The target was heat shock protein 15 from Coprothermobacter, possibly a single domain of it. The binder was an antibody Fv directed at a site made of strands, loops and the end of a helix, where charged side chains lay among small hydrophobic patches.

Target sequence: MRLDKFLKESGIIKRRTLAQRIIQAGYVKINGKLAKQSDPVKVDDMIEVDTPVAYTRYVVINVERPSKAELQERIKKTDDFS

Starting Fv: VH: EVQLQESGAELMKPGASVKISCKATGYNFKSSVMEWIKQRPGHSLEWIGEIFPYNGQTYYNEKVKGKVTFTADASSNTAYMQLSSLTSEDSAVYYCARKTTGLQYWGQGTTLTVSS VL: DIELTQSPATLSVTPGDSVSLSCRASQSVLEVLHWYQQKSHESPRLLIKYASTLASGIPSRFSGSGSGTDFTLSINSVETEDFGVYFCQQSLYSPSTFGGGTKLDIK

Folding the sequences together gives this model.
């Protein structure tokens, strides 16, 4: 699944166009490397969303058949003390 | 309150190995990336790499590949950095830092001296 | 690797002076540029994150500006506690890199 779609489908970012802007602004990394919108997302990938207001990290658990009720089981979120 | 407590100063001979520890309290250790930073006297800060204790995933600066190994023990909330085949260029202060938006939380630093 | 060039290397001032410290990147780092203060025998202290956002607990006399390749840390009315070394850091590209530092000395 494309990163921009994954961020929207997982509920990390509410809108796909916002996900695209955040990726283009350099706020998103996959496995420690700066990400592109079309980068494939795989199980066990670490996704980092690092912005001026928060640093949030996710471990990808599931990339198949997203639903809003199951979104929290797609990722494991870590907290930031920002 | 977040606190990072590093192990004490080390005096080592060239060719030896050393393991520096960083004990974390006040946050979820397993779910936060730990970074390691080197500072030689008269030099800038240098990013060595990072470890994600959740799954043990590591990323190293290419300049230190083969020199440095990161590990983490989630049961003791402790990250480790091992340096091998020590030379005088390894003499520095080594910091652990919790990865945040900017590095907000730093250990006190561990001074390593490699004396020939 | 992204090279960060800080200037001046040393700046001598009297308490009450206002100062500006420069950090220049070898290529654009967008706004992903952070500033730190380090006093003798201490770990670095985060001052500014993302070029212009004041870190928690930092006095408002500190401010940051810039984007792309040119960044400035400003201290309005330097206090005696502000003396030390100031570093910039980019964290957009791996490896993250730091500038060489600017030493702020009392005149």
């Amino acid at each position: 699944m494309r990163l921009d779609k994954f961020l929207k489908e997982s509920g990390i970012i509410k809108r796909r166009t916002l996900a695209q802007r955040i990726i283009q602004a350099g706020y998103v990394k996959i496995n420690g490397k700066l990400a592109k919108q079309s980068d494939p997302v795989k199980v066990d990938d670490m996704i980092e969303v690092d912005t001026p207001v928060a640093y949030t990290r996710y471990v990808v658990i599931n990339v198949e058949r997203p639903s809003k009720a199951e979104l929290q089981e797609r990722i494991k979120k870590t907290d930031d003390f920002s | 309150e977040v606190q990072l407590q590093e192990s004490g100063a080390e005096l080592m001979k060239p060719g030896a190995s050393v393991k520096i520890s960083c004990k974390a309290t006040g946050y979820n250790f397993k779910s936060s990336v730990m970074e390691w930073i080197k500072q030689r006297p008269g030099h800038s800060l240098e990013w060595i790499g990072e470890i994600f204790p959740y799954n043990g995933q590591t990323y190293y600066n290419e300049k230190v590949k083969g020199k440095v190994t990161f590990t983490a023990d989630a049961s003791s909330n402790t990250a480790y950095m091992q340096l091998s085949s020590l030379t005088s260029e390894d003499s520095a202060v080594y910091y652990c830092a919790r990865k945040t938006t900017g590095l907000q939380y730093w250990g006190q630093g561990t001074t390593l001296t490699v004396s020939s | 690797d992204i090279e960060l060039t800080q200037s001046p290397a040393t700046l001598s001032v009297t308490p009450g002076d206002s100062v500006s410290l420069s950090c220049r990147a070898s290529q654009s780092v967008l706004e992903v540029l952070h500033w730190y203060q380090q006093k003798s025998h201490e770990s670095p202290r985060l001052l500014i994150k993302y070029a212009s956002t004041l870190a928690s607990g930092i006095p408002s006399r500190f401010s940051g500006s810039g984007s792309g390749t040119d960044f400035t840390l400003s201290i309005n009315s330097v206090e005696t506690e502000d003396f030390g070394v100031y570093f910039c850091q980019q964290s957009l590209y791996s490896p993250s890199t730091f500038g060489g530092g600017t030493k702020l000395d009392i005149k």

Residues were numbered sequentially along each chain, without an antibody numbering scheme. All structures and effects on binding came from computational prediction, and none was measured.

At the start, the heavy chain lay against target M46, E48, Y55 and R57, while the light chain covered target A25 to Y27, K29, L34 and D50 to P52. Each variant was built on and compared with the template, meaning the best design up to that point.

Here is what heavy-chain Y105->S with light-chain L92->T did to the binder: it lowered predicted affinity. Y105 had no steady target contact, but L92, in CDR-L3, had rested against target G26 and L34. Threonine is shorter and more polar and may have covered that patch poorly. The variant could not be placed reliably on the target, and the two effects could not be separated.

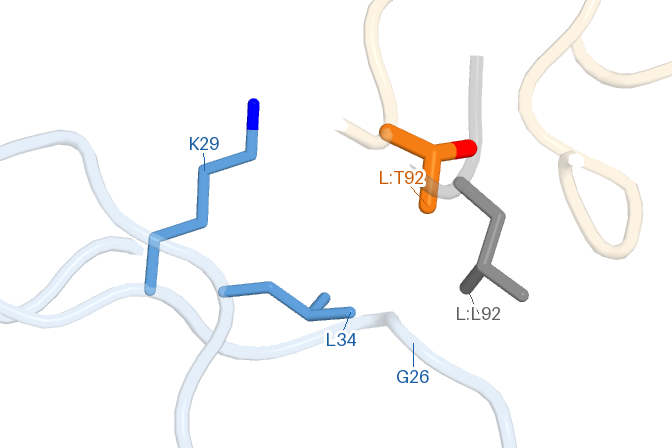
Light-chain L92->T near target G26, K29 and L34, with the old side chain gray, the new one orange and target residues blue. Dashes in these pictures mark polar contacts in a single prediction; a bond that most other predictions lack is treated as absent in the text.

The outcome of heavy-chain Y27->R and S31->D with light-chain Y50->E and S94->V was a predicted loss of binding. Heavy-chain S31 had hydrogen-bonded through its backbone to target R57 and T78. Light-chain Y50 had lain against target Y27 and D50 to P52, so glutamate there removed a ring and risked repulsion from target D50. The other two positions had no steady contacts, and no dependable pose emerged to test this explanation.

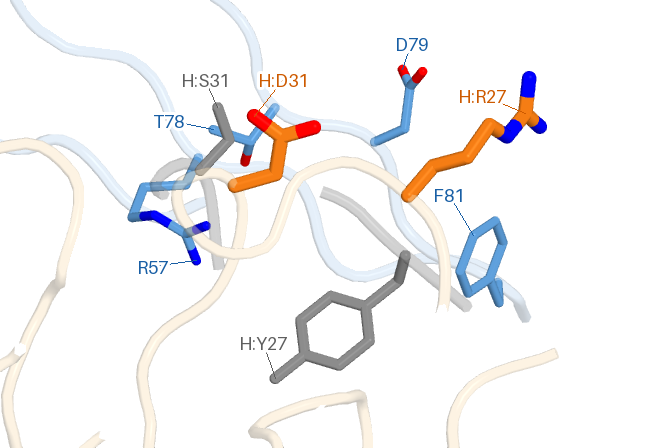
Heavy-chain S31->D and Y27->R laid onto the template pose, near target R57, T78, D79 and F81.

Once heavy-chain K99->F and light-chain Y50->I were made, the modelled interaction was undermined. K99, in CDR-H3, had formed a salt bridge with target E48 and leaned on target Y55. Phenylalanine could not pair with that charge, and isoleucine lacked the ring and hydroxyl of Y50. Either loss might have mattered, but the new binding mode was uncertain.

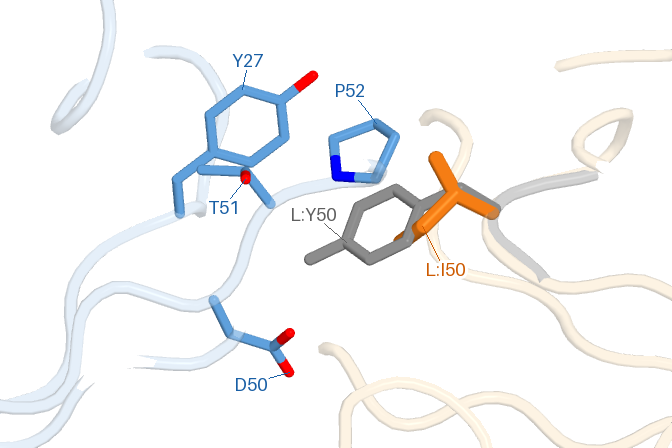
Light-chain Y50->I laid onto the template pose, near target Y27, D50, T51 and P52.

With heavy-chain S32->W, F52->W and K99->A plus light-chain L92->Y, predicted engagement with the target faded. Alanine gave up the salt bridge to target E48. Larger rings replaced S32, which only grazed the target, F52, which sat on target M46, R57 and V59, and L92 beside target L34. Crowding was plausible, though there was no trustworthy pose to show it.

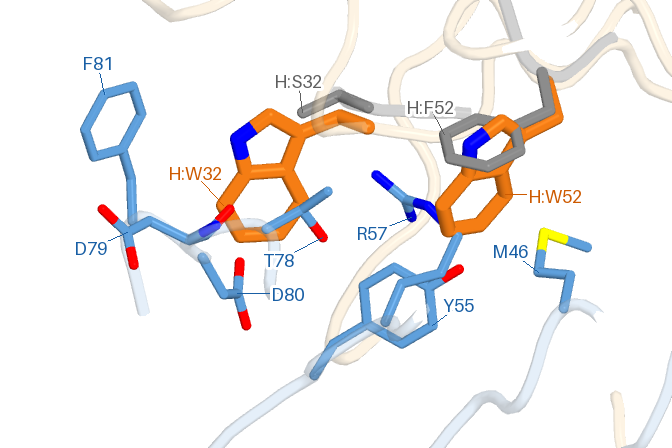
Heavy-chain F52->W and S32->W laid onto the template pose, near target M46, Y55, R57 and D79.

Predicted binding under heavy-chain T101->H and light-chain L92->W was impaired. T101, in CDR-H3, had hydrogen-bonded to target D50 and the backbone of target T51. Histidine may have been too large to keep that geometry, as may tryptophan in place of L92. The complex was again unresolved, and the starting design remained the template.

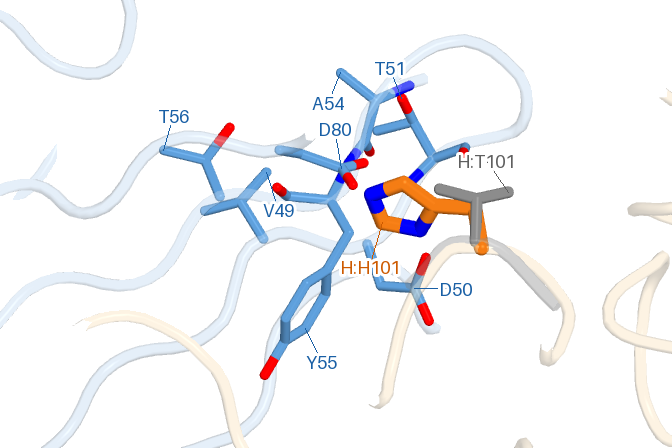
Heavy-chain T101->H laid onto the template pose, near target D50, T51 and Y55.

Heavy-chain Y54->I raised predicted affinity greatly. In CDR-H2, the tyrosine had touched target V59 and K76, whereas isoleucine settled against target F81. Neighboring heavy-chain F52 also traded its contact with target V59 for one with target E48. A compact hydrophobic side chain apparently let this loop seat better. This variant became the template.

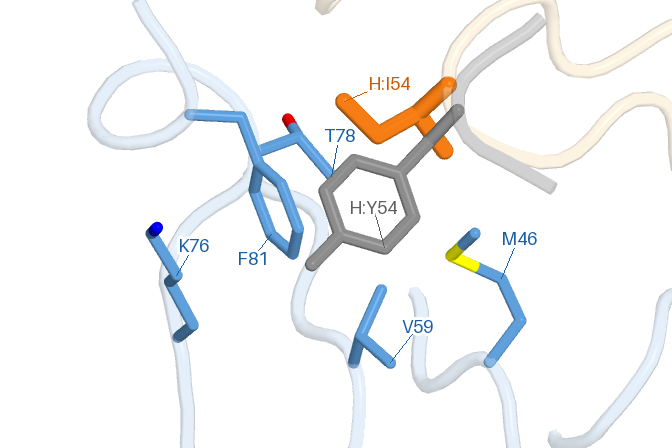
Heavy-chain Y54->I near target M46, V59, K76, T78 and F81.

The outcome of heavy-chain S31->T was a large predicted loss of binding. In the template, this CDR-H1 serine made backbone hydrogen bonds to target R57 and T78 and also hydrogen-bonded to target D79. Threonine keeps the hydroxyl and adds only a methyl group, yet the variant had no reliable pose. That suggested a tight fit with little tolerance for branching.

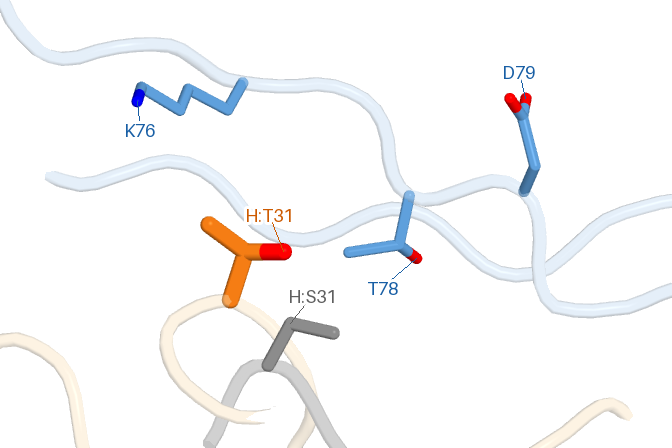
Heavy-chain S31->T near target K76, T78 and D79.

Once heavy-chain T58->A and light-chain S91->T were made, the modelled interaction was strengthened. Heavy-chain position 58 had no steady contact either way, and light-chain T91 kept the backbone hydrogen bond to target K29. Light-chain Y50 even lost a hydrogen bond to target D50, so the contacts did not explain the gain. Both mutations were carried forward.

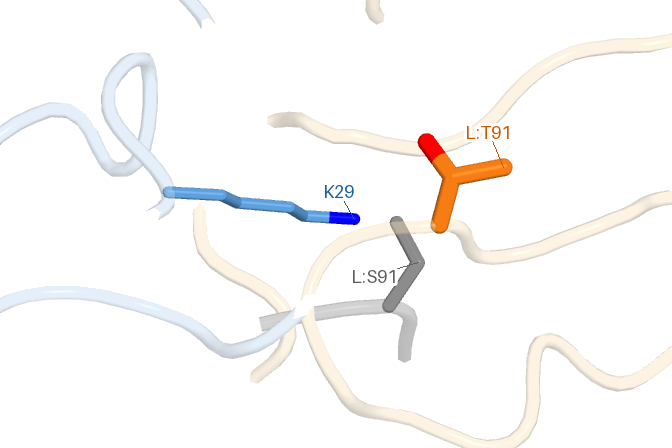
Light-chain S91->T beside target K29.

With heavy-chain F52->N and T100->K, predicted engagement faded sharply. F52 had covered target M46 and E48, while the smaller, polar asparagine only skimmed the surface. K100 reached target Y55, but the Fv shifted, and heavy-chain K99 and T101 lost their packing on target Y55 and P52. New CDR-H1 contacts with target D79 and F81 evidently did not compensate.

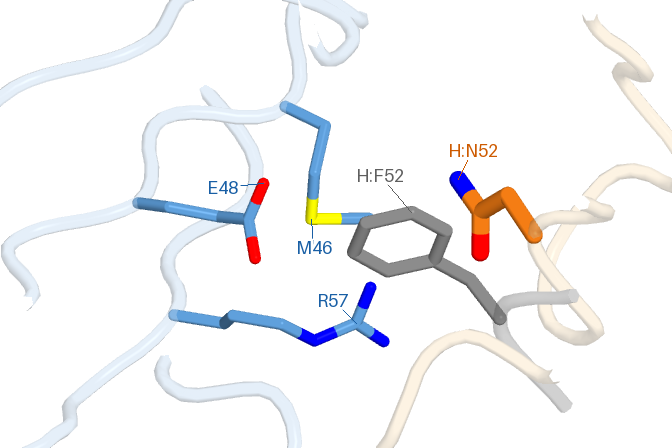
Heavy-chain F52->N near target M46, E48 and R57.

Predicted binding under heavy-chain N55->Y was badly impaired. The asparagine had only brushed target M46, and tyrosine added packing against target V59. However, heavy-chain F52 left target E48 for target R57. The new ring may have pushed CDR-H2 out of its favorable seat, costing more than the added contact supplied.

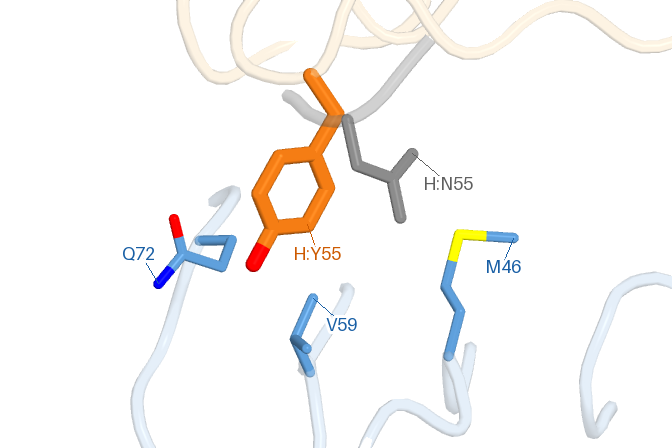
Heavy-chain N55->Y near target M46, V59 and Q72.

Heavy-chain Q104->H with light-chain T91->Q lowered predicted affinity greatly. Heavy-chain position 104 made no steady contact before or after, and light-chain Q91 retained the backbone bond to target K29. The Fv nevertheless moved on the target. The longer glutamine may have needed more room, but the contacts did not identify the cause.

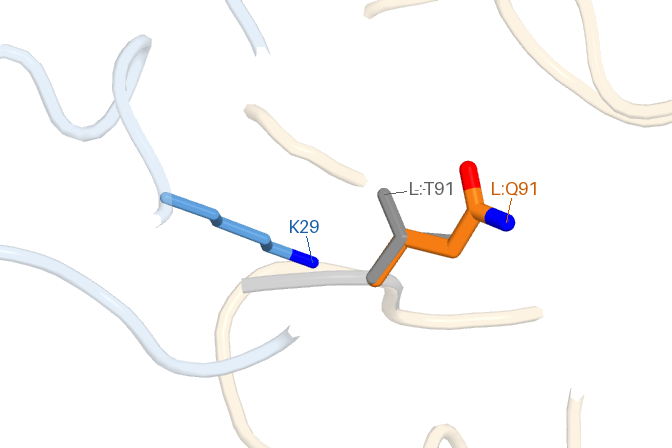
Light-chain T91->Q beside target K29.

The outcome of heavy-chain N28->Y, F52->A and K99->N with light-chain Y50->F was a large predicted loss of binding. N28 had no steady contact, but the other mutations removed the ring over target M46, the charge paired with target E48 and the tyrosine hydroxyl near target D50. No credible pose was found, and no single loss could be blamed.

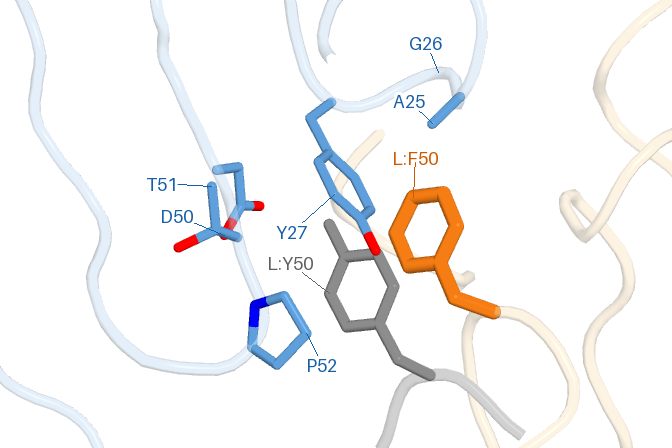
Light-chain Y50->F near target Y27, D50, T51 and P52.

Once heavy-chain P53->V, T101->S and Q104->A and light-chain S52->N were made, the modelled interaction was strengthened. Only heavy-chain position 101 had steady target contacts. Serine kept the hydrogen bond to the backbone of target T51 but gave up those contacts threonine had with target D50 and P52, while light-chain Y50 regained its bond to target D50. The loops may have settled slightly differently, though no mutation could be credited alone. All four entered the template.

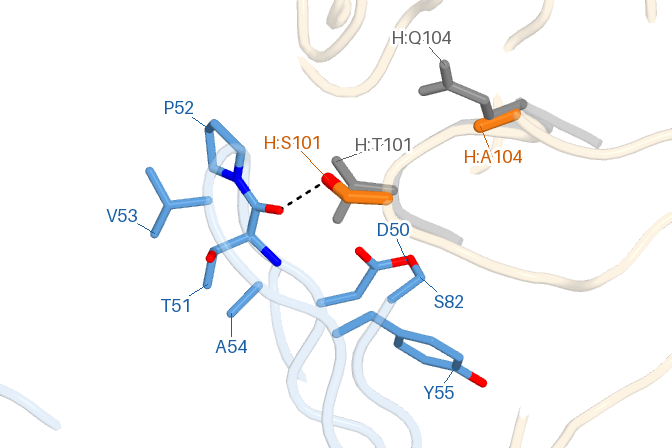
Heavy-chain T101->S and Q104->A near target D50, T51, P52 and Y55.

With heavy-chain V33->Y and light-chain T53->Y, predicted engagement fell steeply. Light-chain position 53 touched target P52 either way. V33 had by now only grazed target Y55 and R57, whereas tyrosine pressed against target M46, E48 and R57. The Fv shifted and heavy-chain F52 lost target E48, suggesting that the new ring competed for surface F52 already occupied.

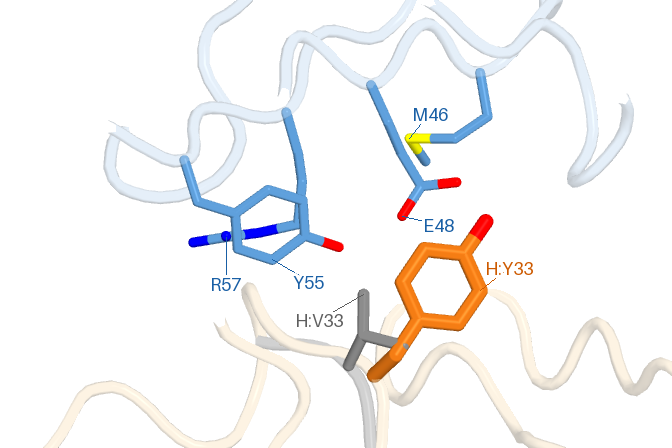
Heavy-chain V33->Y near target M46, E48, Y55 and R57.

Predicted binding under heavy-chain F52->Y and light-chain S94->N was severely impaired. F52 had rested on target M46 and E48, and S94 had made only glancing contact with target G32. An added hydroxyl might have been hard to accommodate at the first site, but with no dependable pose the asparagine could not be ruled out.

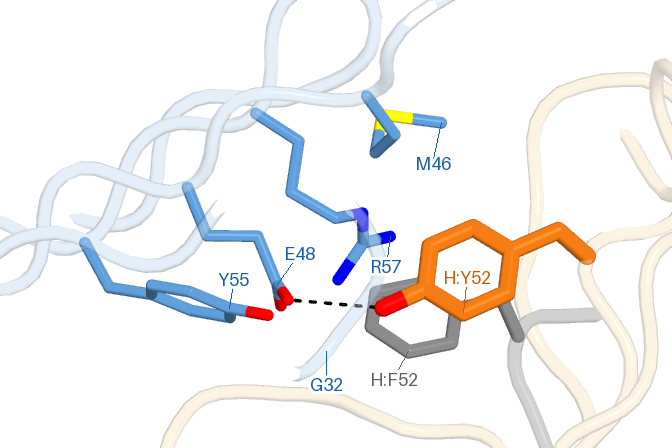
Heavy-chain F52->Y near target M46, E48, Y55 and R57.

Heavy-chain S31->K, S32->D and R98->K with light-chain S94->V lowered predicted affinity greatly. D32 gained a salt bridge with target R57, but K31 kept only its backbone bond to that residue, losing target T78 and D79. K98 did not maintain the salt bridge that R98 made with target D80, and V94 still only grazed target G32. The new charge pair seemed a poor exchange for the hold on the target's C-terminal loop.

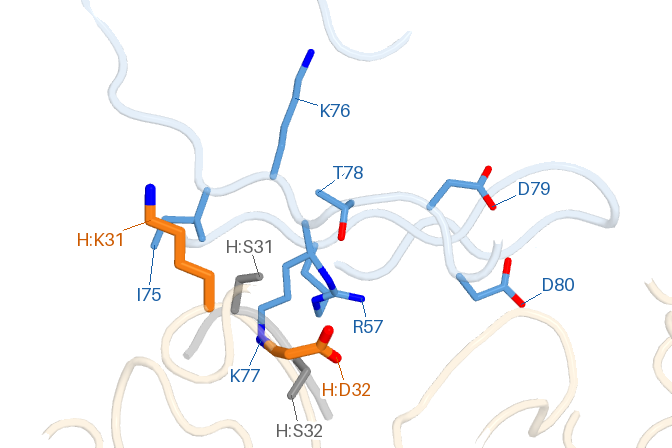
Heavy-chain S31->K and S32->D near target R57, T78, D79 and D80.

The outcome of heavy-chain I54->W and R98->H was a predicted loss of binding. I54 touched the target only lightly in this template, and tryptophan spread across target M46, R57, V59, T78 and F81. Histidine, shorter than arginine and mostly uncharged, lost the salt bridge to target D80. Either that loss outweighed the packing or, as tyrosine had suggested, a large ring suited position 54 poorly.

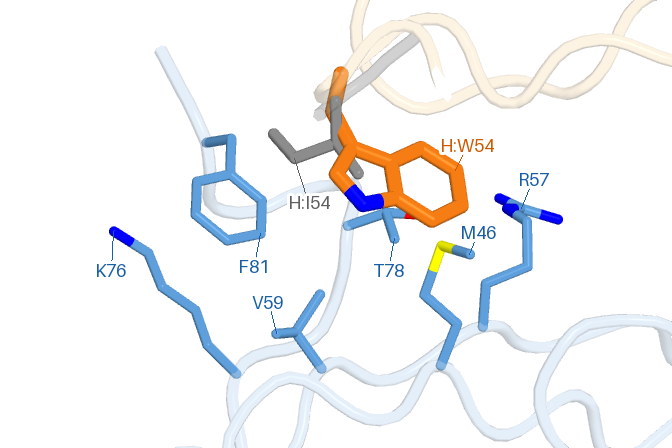
Heavy-chain I54->W near target M46, R57, V59, T78 and F81.

Once heavy-chain S101->F was made, the modelled interaction was strongly undermined. Serine had hydrogen-bonded to the backbone of target T51. Phenylalanine has no hydroxyl and is much larger, and the variant could not be placed reliably. Together with the histidine variant, this suggested that the position needed a small polar side chain.

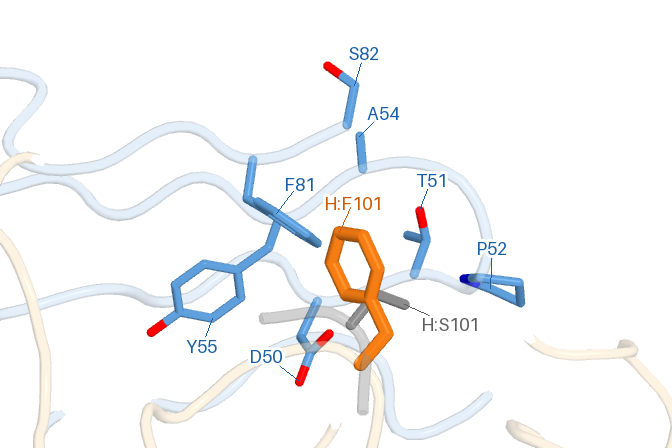
Heavy-chain S101->F near target D50, T51, P52 and Y55.

The best design overall carried heavy-chain P53->V, Y54->I, T58->A, T101->S and Q104->A with light-chain S52->N and S91->T. It was predicted to bind far better than the starting Fv, with a confidently modelled interface.

Final Fv: VH: EVQLQESGAELMKPGASVKISCKATGYNFKSSVMEWIKQRPGHSLEWIGEIFVINGQAYYNEKVKGKVTFTADASSNTAYMQLSSLTSEDSAVYYCARKTSGLAYWGQGTTLTVSS VL: DIELTQSPATLSVTPGDSVSLSCRASQSVLEVLHWYQQKSHESPRLLIKYANTLASGIPSRFSGSGSGTDFTLSINSVETEDFGVYFCQQTLYSPSTFGGGTKLDIK

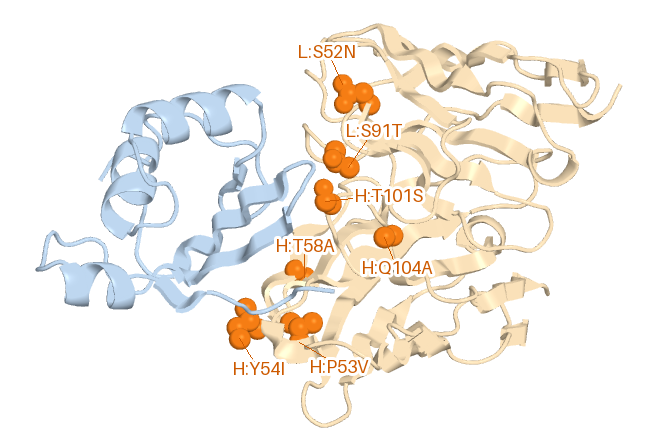
The whole final complex, with the target pale blue, the binder pale orange and side chains that differ from the start as orange spheres.

On the heavy chain, the predictions favored serine at 31 against target R57, T78 and D79, phenylalanine at 52 over target M46 and E48, and a compact hydrophobic residue at 54. In CDR-H3 they favored R98 and K99 paired with target D80 and E48, and a small hydroxyl side chain at 101 for the backbone of target T51. On the light chain, the favored designs kept Y50 against target Y27 and D50 to P52, a small residue at 91 beside target K29, and L92 and Y93 over target L34.

Single mutations gave the clearest guidance, supporting isoleucine over tyrosine at heavy-chain 54 and arguing against threonine at 31, tyrosine at 55 and phenylalanine at 101. The other preferences rested on contacts and combined mutations. Overall, the predictions favored keeping the salt bridges and close hydrogen bonds, and avoiding added bulky rings, which fared worse even where they touched more of the target.